A helical leucine lay at the center of the antibody-facing site on the DUF1659 domain-containing protein of Ligilactobacillus, amid hydrophobic side chains bordered by a largely polar strand. Every structure and every effect on binding described here was computed rather than measured.

Target sequence: MNHEMWEKTSIVVQSTKEDGTERKRNFNNIAQETTDEQLVNFGNLVAQLTGEDTDQLLVKVTTAMN

Starting antibody Fv: VH: QVQLVQSGAEVKKPGASVKVSCKASGYTFTSYLINWVRQATGQGLEWMGWIIPRNGNTGYAQKFQGRVTMTRNTSISTAYMELSSLRSEDTAVYYCARENENSDSFPPAYWGQGTTVTVSS VL: QSVLTQPPSVSAAPGQKVTISCSGSSSKPFSGAVSWYQQLPGTAPKLLIYDDDERPSGIPDRFSGSKSGTSATLGITGLQTGDEADYYCGTMDLFPFFSIVFGGGTKLTVL

Modelled complex:
């Protein structure tokens, strides 16, 4: 009955800079098949790249309902 | 004003090493990553790697793995790039660049003036 | 190592409009945002466009960017002789780790 038509996935990696301010980073065009494990690893990679711990990883999935 | 001032030109023989410095001013050095990019005469831009000044973590392009070392000294706001086992193909201008503070994708936005490294026999 | 494809050269007269393309492959679309750089002769590159279409402070609005699918475009209107330069696109390759990929560059000649 409910045939989801995936349209797009994006993610937001939220961190805190050394000065206490919040930083949000948006990444678009994330593959539909991306697993939760890959997303966690991605957040860890952003933390390694930036030196800022990841506070939150938000996944935004847009799906059309038919 | 964000400013990156690099060390002067170097002439090296094949097999030697070179260490280029990049002194930052006008911002909190530990808050932004530094990229290193080189450009051979008449050629395009070639990304070499990045360093995170706060903790010293690095990521290197595969082409330079084993030959490049990026370091920093936070007490003097200076990043360094050392390239070993130099070849004539390493003759290029070497740039350091800080990321854009408003972007999600870390584009190199504030560039040093470049350091010419010439490798000749 | 990924490569972004740009035309090697473009030309147009003063006052005209020009576009410069930047293509990723159909099997590896842009995962990150596209940036554009201007390199005047003998100088360091300068960031013109980040996040596909945003201009840093000090960049005039006659420079514009857009992205669609695997293609990105830098637009320059009101061409001036001072715009004669090399132009590079760049993007972040997200997997397996962050790296920067530049296009091969486009030489703009203002005739």
């Amino acid at each position: 009955m409910n045939h989801e038509m995936w349209e797009k996935t994006s993610i937001v990696v939220q961190s805190t800079k050394e000065d206490g301010t919040e930083r949000k980073r948006n990444f678009n065009n994330i593959a539909q098949e991306t697993t939760d494990e890959q997303l966690v690893n991605f957040g860890n990679l952003v933390a390694q790249l930036t030196g800022e711990d990841t506070d939150q990883l938000l996944v935004k999935v847009t799906t059309a309902m038919n | 004003q964000v400013q990156l001032v690099q060390s002067g030109a170097e002439v090296k023989k094949p097999g030697a090493s070179v260490k280029v410095s990049c002194k930052a001013s006008g911002y909190t050095f530990t808050s932004y990553l530094i990229n290193w990019v080189r450009q051979a005469t008449g050629q395009g831009l070639e990304w070499m790697g990045w360093i995170i000044p706060r903790n010293g973590n690095t990521g290197y392009a595969q082409k330079f793995q084993g030959r490049v070392t990026m370091t920093r000294n936070t007490s003097i706001s200076t990043a360094y790039m050392e390239l070993s086992s130099l070849r004539s193909e390493d003759t290029a201008v070497y740039y350091c660049a800080r990321e854009n503070e408003n972007s999600d994708s870390f584009p190199p936005a504030y560039w040093g003036q470049g350091t010419t490294v010439t490798v000749s026999s | 190592q990924s490569v972004l494809t740009q035309p090697p050269s473009v030309s147009a007269a003063p006052g005209q409009k020009v576009t410069i393309s930047c293509s990723g492959s159909s099997s590896k679309p842009f995962s990150g945002a596209v940036s554009w750089y201007q390199q005047l002769p003998g100088t360091a590159p300068k960031l013109l466009i980040y996040d596909d279409d945003e201009r840093p402070s000090g960049i005039p609005d006659r420079f514009s960017g857009s992205k669609s699918g695997t293609s990105a475009t830098l637009g320059i209107t009101g061409l001036q002789t001072g715009d004669e330069a090399d132009y590079y696109c760049g993007t972040m390759d997200l997997f397996p780790f962050f790296s920067i990929v530049f296009g091969g560059g486009t030489k703009l000649t203002v005739l």

Residues were numbered sequentially along each chain, with HC and LC marking the antibody's heavy and light chains. At the start, that leucine, target L49, was contacted by HC L33, W50, I52 and F106 and by LC F98. HC D104 lay along the target strand, while LC L94 met target F42. Each design was compared with the parent sequence, the best up to that point, and only edits that improved on it were carried forward.

HC L33->G left predicted affinity about unchanged. Removing this CDR-H1 side chain nearly abolished its contact with target L49, but the pose shifted and LC P29 and S31 engaged target N29 and N28, possibly in compensation.

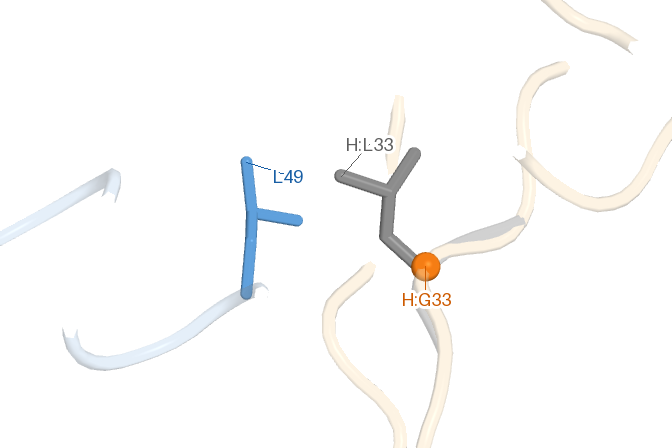
HC L33->G beside target L49, with the old side chain gray, the new one orange and target residues blue. In every panel, a dashed line is a polar contact in that particular model; the description keeps to bonds found in a majority of the models.

HC T30->F/Y32->R was predicted to bind about as well as the parent sequence. Neither CDR-H1 position made lasting contact with the target, before or after.

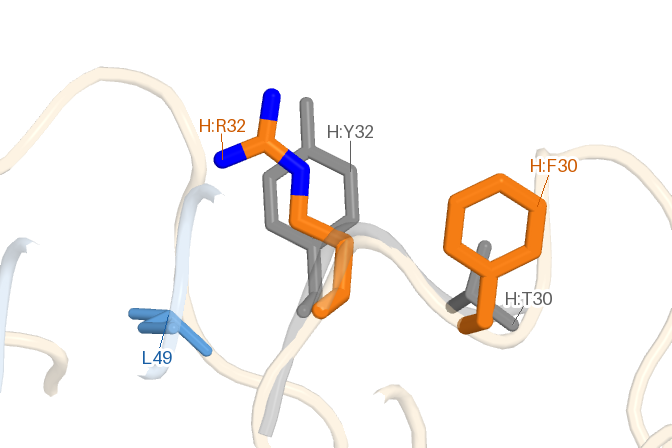
HC T30->F/Y32->R, with target L49.

HC Y32->F was equivalent by the score. The ring stayed off the target with or without its hydroxyl. Elsewhere, LC M92 reached target F27, and HC D104 lost its hydrogen bond to the backbone of target N26.

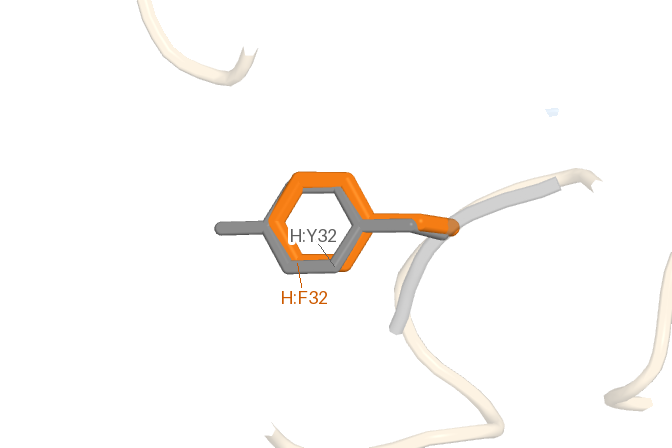
HC Y32->F, with no target residue near enough to draw.

With HC D104->S/LC F98->Y, predicted affinity held level. Serine only grazed the target strand, and the more polar tyrosine kept target L45 while giving up F42, V46 and L49. The lost contacts apparently contributed little.

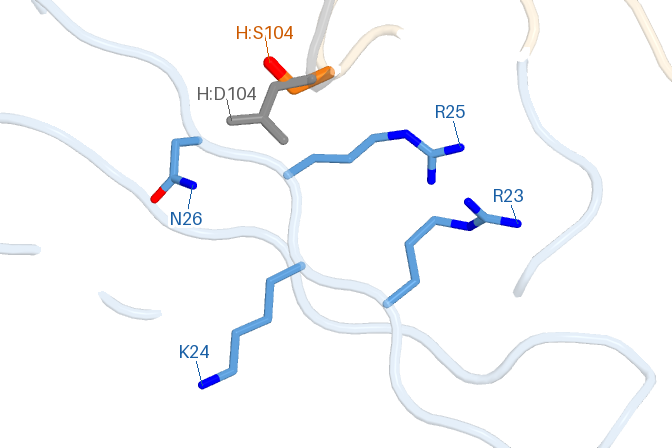
HC D104->S beside target R23 through N26.

HC D104->Q/LC F30->Y was about as likely to bind as the parent sequence, by the model. Glutamine preserved the hydrogen bond to the target N26 backbone, and tyrosine settled against target F27 and I30, without net benefit.

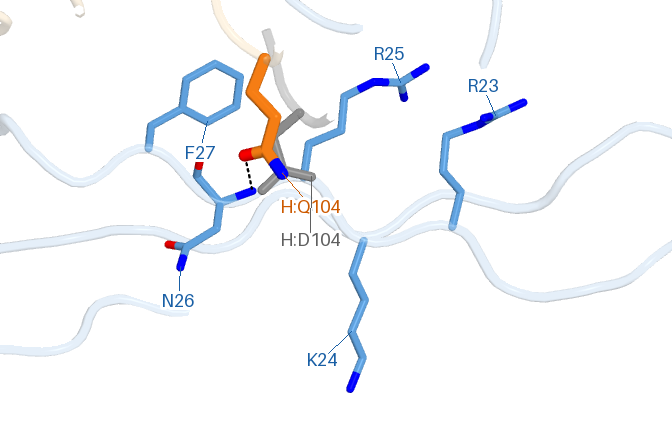
HC D104->Q beside target R23 through F27.

HC W50->R made no appreciable difference to predicted binding. The CDR-H2 tryptophan had rested on target L49, whereas arginine merely brushed target L45. A new contact between LC F97 and target F42 may have offset the loss.

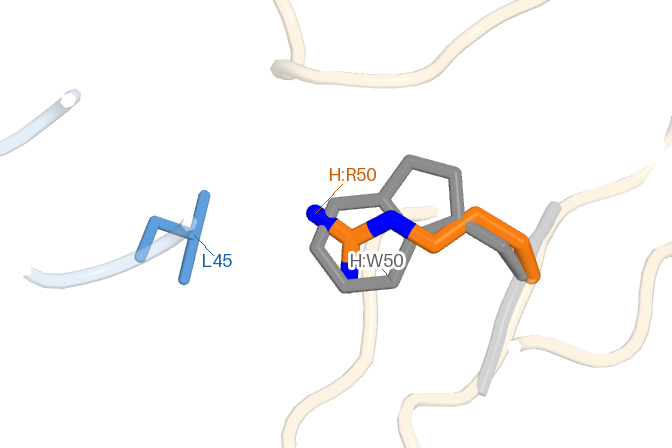
HC W50->R near target L45.

HC T30->A/L33->I matched the parent sequence by the score. HC position 30 remained outside the interface, and isoleucine met target L49 as leucine had, consistent with their similar size and chemistry.

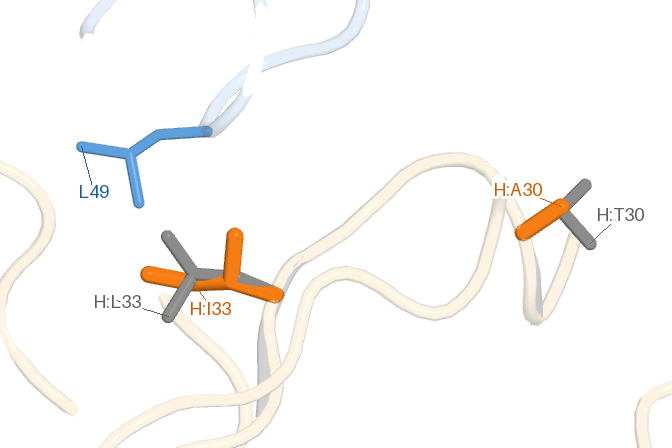
HC T30->A/L33->I, with target L49.

LC S31->N was predicted to bind neither better nor worse. This CDR-L1 position exchanged a marginal contact with target N28 for one with N29, and HC D104 again lost its backbone partner at target N26 without evident cost.

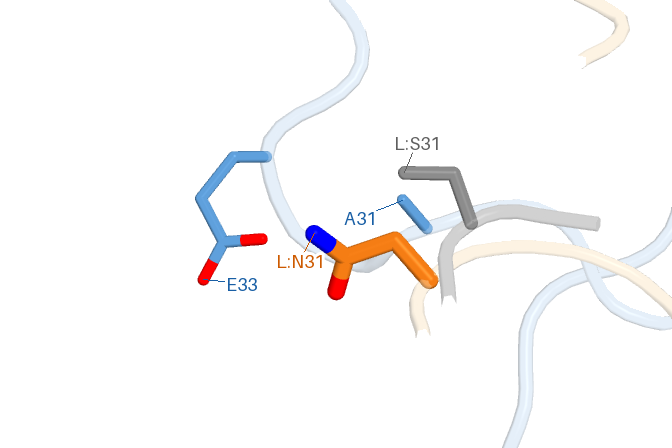
LC S31->N near target A31 and E33.

HC L33->F greatly increased predicted affinity, and the design became the parent sequence. Like leucine, phenylalanine lay against target L49. Since glycine and isoleucine had changed little, the broad aromatic face may have seated the helix in a way that smaller residues could not. The light chain's contacts also changed: LC F95 gained target I30 and T34, LC M92 gained F27, and LC F98 left F42 and L45.

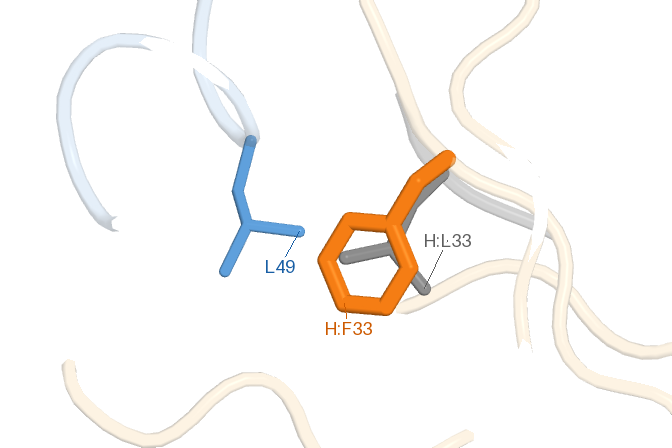
HC L33->F beside target L49.

LC A33->G/F97->G was superior by the score, and both edits were retained. LC position 33 had no stable contact, and position 97 only skimmed target L45 in either form. LC M92 gained target F42, while LC L94 lost F27 and LC F95 lost I30. Glycine may have let the loops settle differently, but the contacts did not explain the gain, and neither edit was tested alone.

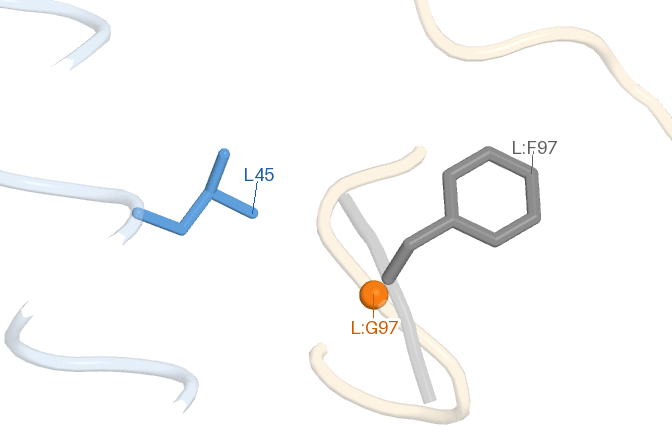
LC F97->G near target L45.

HC F33->M/N55->T was predicted to bind worse. Methionine still touched target L49 and threonine drew closer to target Q48, but HC W50 lost L49 and HC F106 lost R25. The result was consistent with a preference for a ring at HC position 33, although the second edit could have contributed.

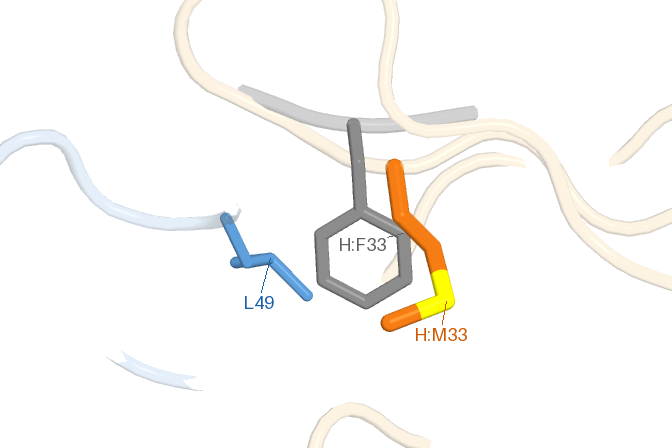
HC F33->M beside target L49.

Predicted affinity stayed about the same with LC P29->V/F95->L. Valine, which unlike proline has a backbone NH, formed a main-chain hydrogen bond to target N29. Leucine kept target Q38 but no longer reached T34.

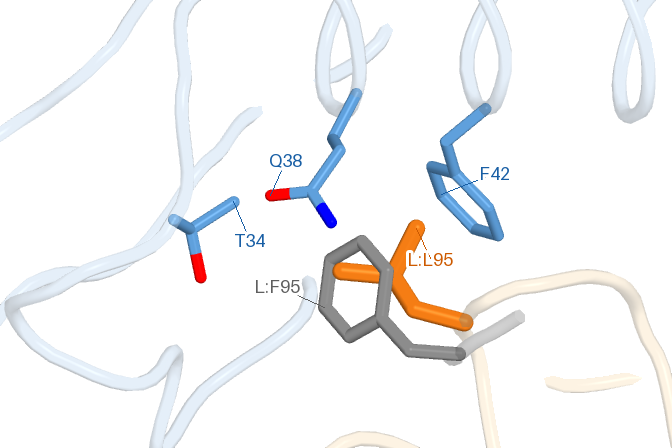
LC F95->L with target T34, Q38 and F42.

LC P29->V/S31->G was no more or less likely to bind, by the model. The hydrogen bond to target N29 reappeared, and glycine preserved serine's backbone pairing with target N28, an interaction that needs no side chain.

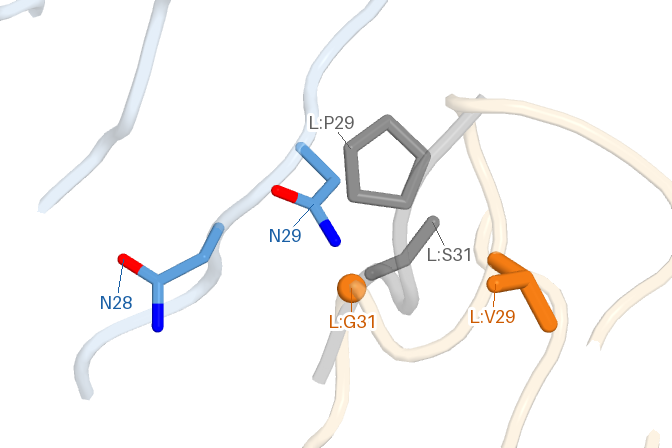
LC P29->V/S31->G beside target N28 and N29.

HC F106->M was on a par with the parent sequence by the score. The CDR-H3 phenylalanine had spanned target R25, F27, V46, L49 and T50, whereas methionine retained only L49. The salt bridge from HC D104 to target R23 also disappeared. A flexible hydrophobic side chain seemed to suffice here.

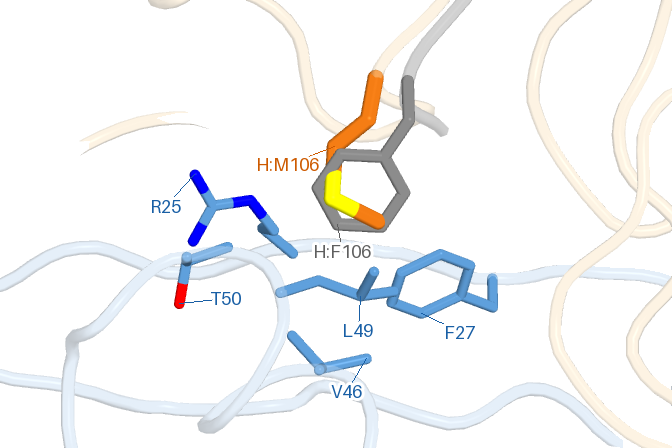
HC F106->M among target R25, F27, V46, L49 and T50.

LC L94->F was predicted to bind better and entered the parent sequence. In CDR-L3, leucine had contacted target I30 and F42, while phenylalanine joined target F27 on the strand to F42 and L45 on the helix. The larger ring probably filled this aromatic patch more fully, taking over from LC M92, which lost F27 and F42.

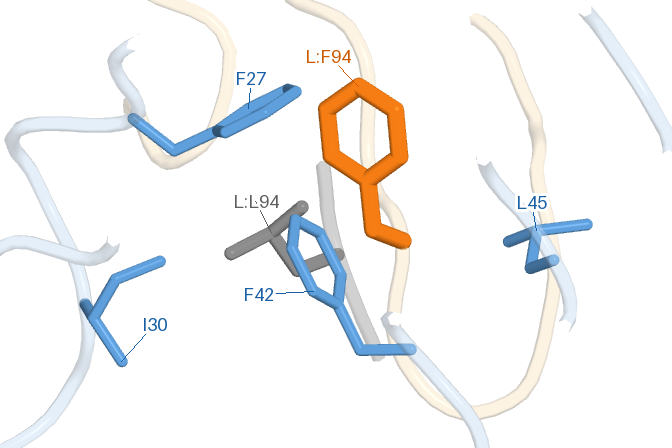
LC L94->F among target F27, I30, F42 and L45.

HC F106->W sharply decreased predicted affinity. Tryptophan kept target L49 but traded R25 and T50 for F27 and V46, and HC D104 lost its salt bridge to target R23. Because that bridge had been lost harmlessly with methionine, the bulk of the indole was the likelier cause.

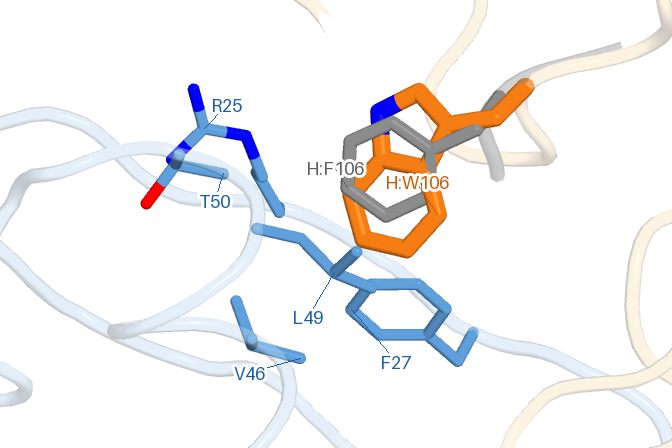
HC F106->W among target R25, F27, V46, L49 and T50.

LC K28->Y/G97->W was far less likely to bind, by the model. Tyrosine lost lysine's faint contacts with target W6, E7 and N29, and tryptophan, like glycine, scarcely met target L45. HC F106 came away from target L49, and the HC D104 salt bridge broke. Bulk at LC position 97 may have disturbed the fit, but the effects of the two edits were not separated.

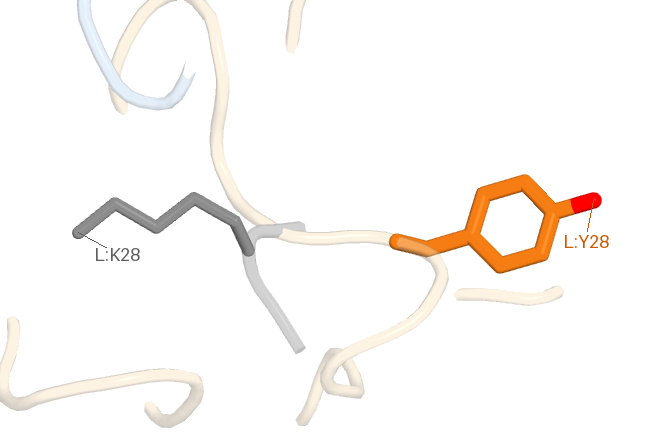
LC K28->Y, with no target residue within drawing range.

The best design overall combined HC L33->F with LC A33->G/L94->F/F97->G. It was far superior to the start by the score, and its interface was predicted with moderate confidence.

Final antibody Fv: VH: QVQLVQSGAEVKKPGASVKVSCKASGYTFTSYFINWVRQATGQGLEWMGWIIPRNGNTGYAQKFQGRVTMTRNTSISTAYMELSSLRSEDTAVYYCARENENSDSFPPAYWGQGTTVTVSS VL: QSVLTQPPSVSAAPGQKVTISCSGSSSKPFSGGVSWYQQLPGTAPKLLIYDDDERPSGIPDRFSGSKSGTSATLGITGLQTGDEADYYCGTMDFFPGFSIVFGGGTKLTVL

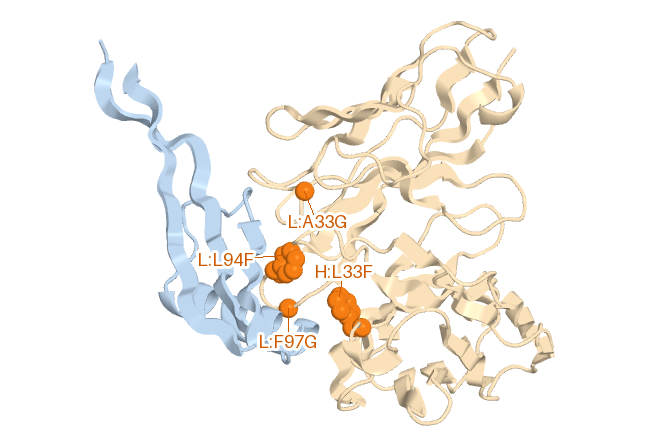
The final complex, with the target pale blue, the binder pale orange and side chains that differ from the start as orange spheres.

Overall, the predictions favored aromatic coverage of the target's hydrophobic helix and neighboring strand. The clearest preferences were for phenylalanine at HC 33, against target L49, and at LC 94, against target F27, F42 and L45. HC W50, I52 and F106 and LC F98 also enclosed L49, and LC F95 extended the interface toward target T34 and Q38. At the polar rim, HC R54 and N57 hydrogen-bonded to target Q48, LC F30 and K67 to target N29, and HC D104 engaged target R23 and N26, although serine and glutamine had been tolerated there in the starting background.

The predictions favored a medium-sized hydrophobic residue at HC 106, either phenylalanine or methionine, and argued strongly against tryptophan. On the weaker evidence of paired edits, they also favored glycine at LC 33 and 97, and disfavored tryptophan at LC 97 and methionine at HC 33. Edits at HC 30 and 32, which lay off the target, offered no predicted gain.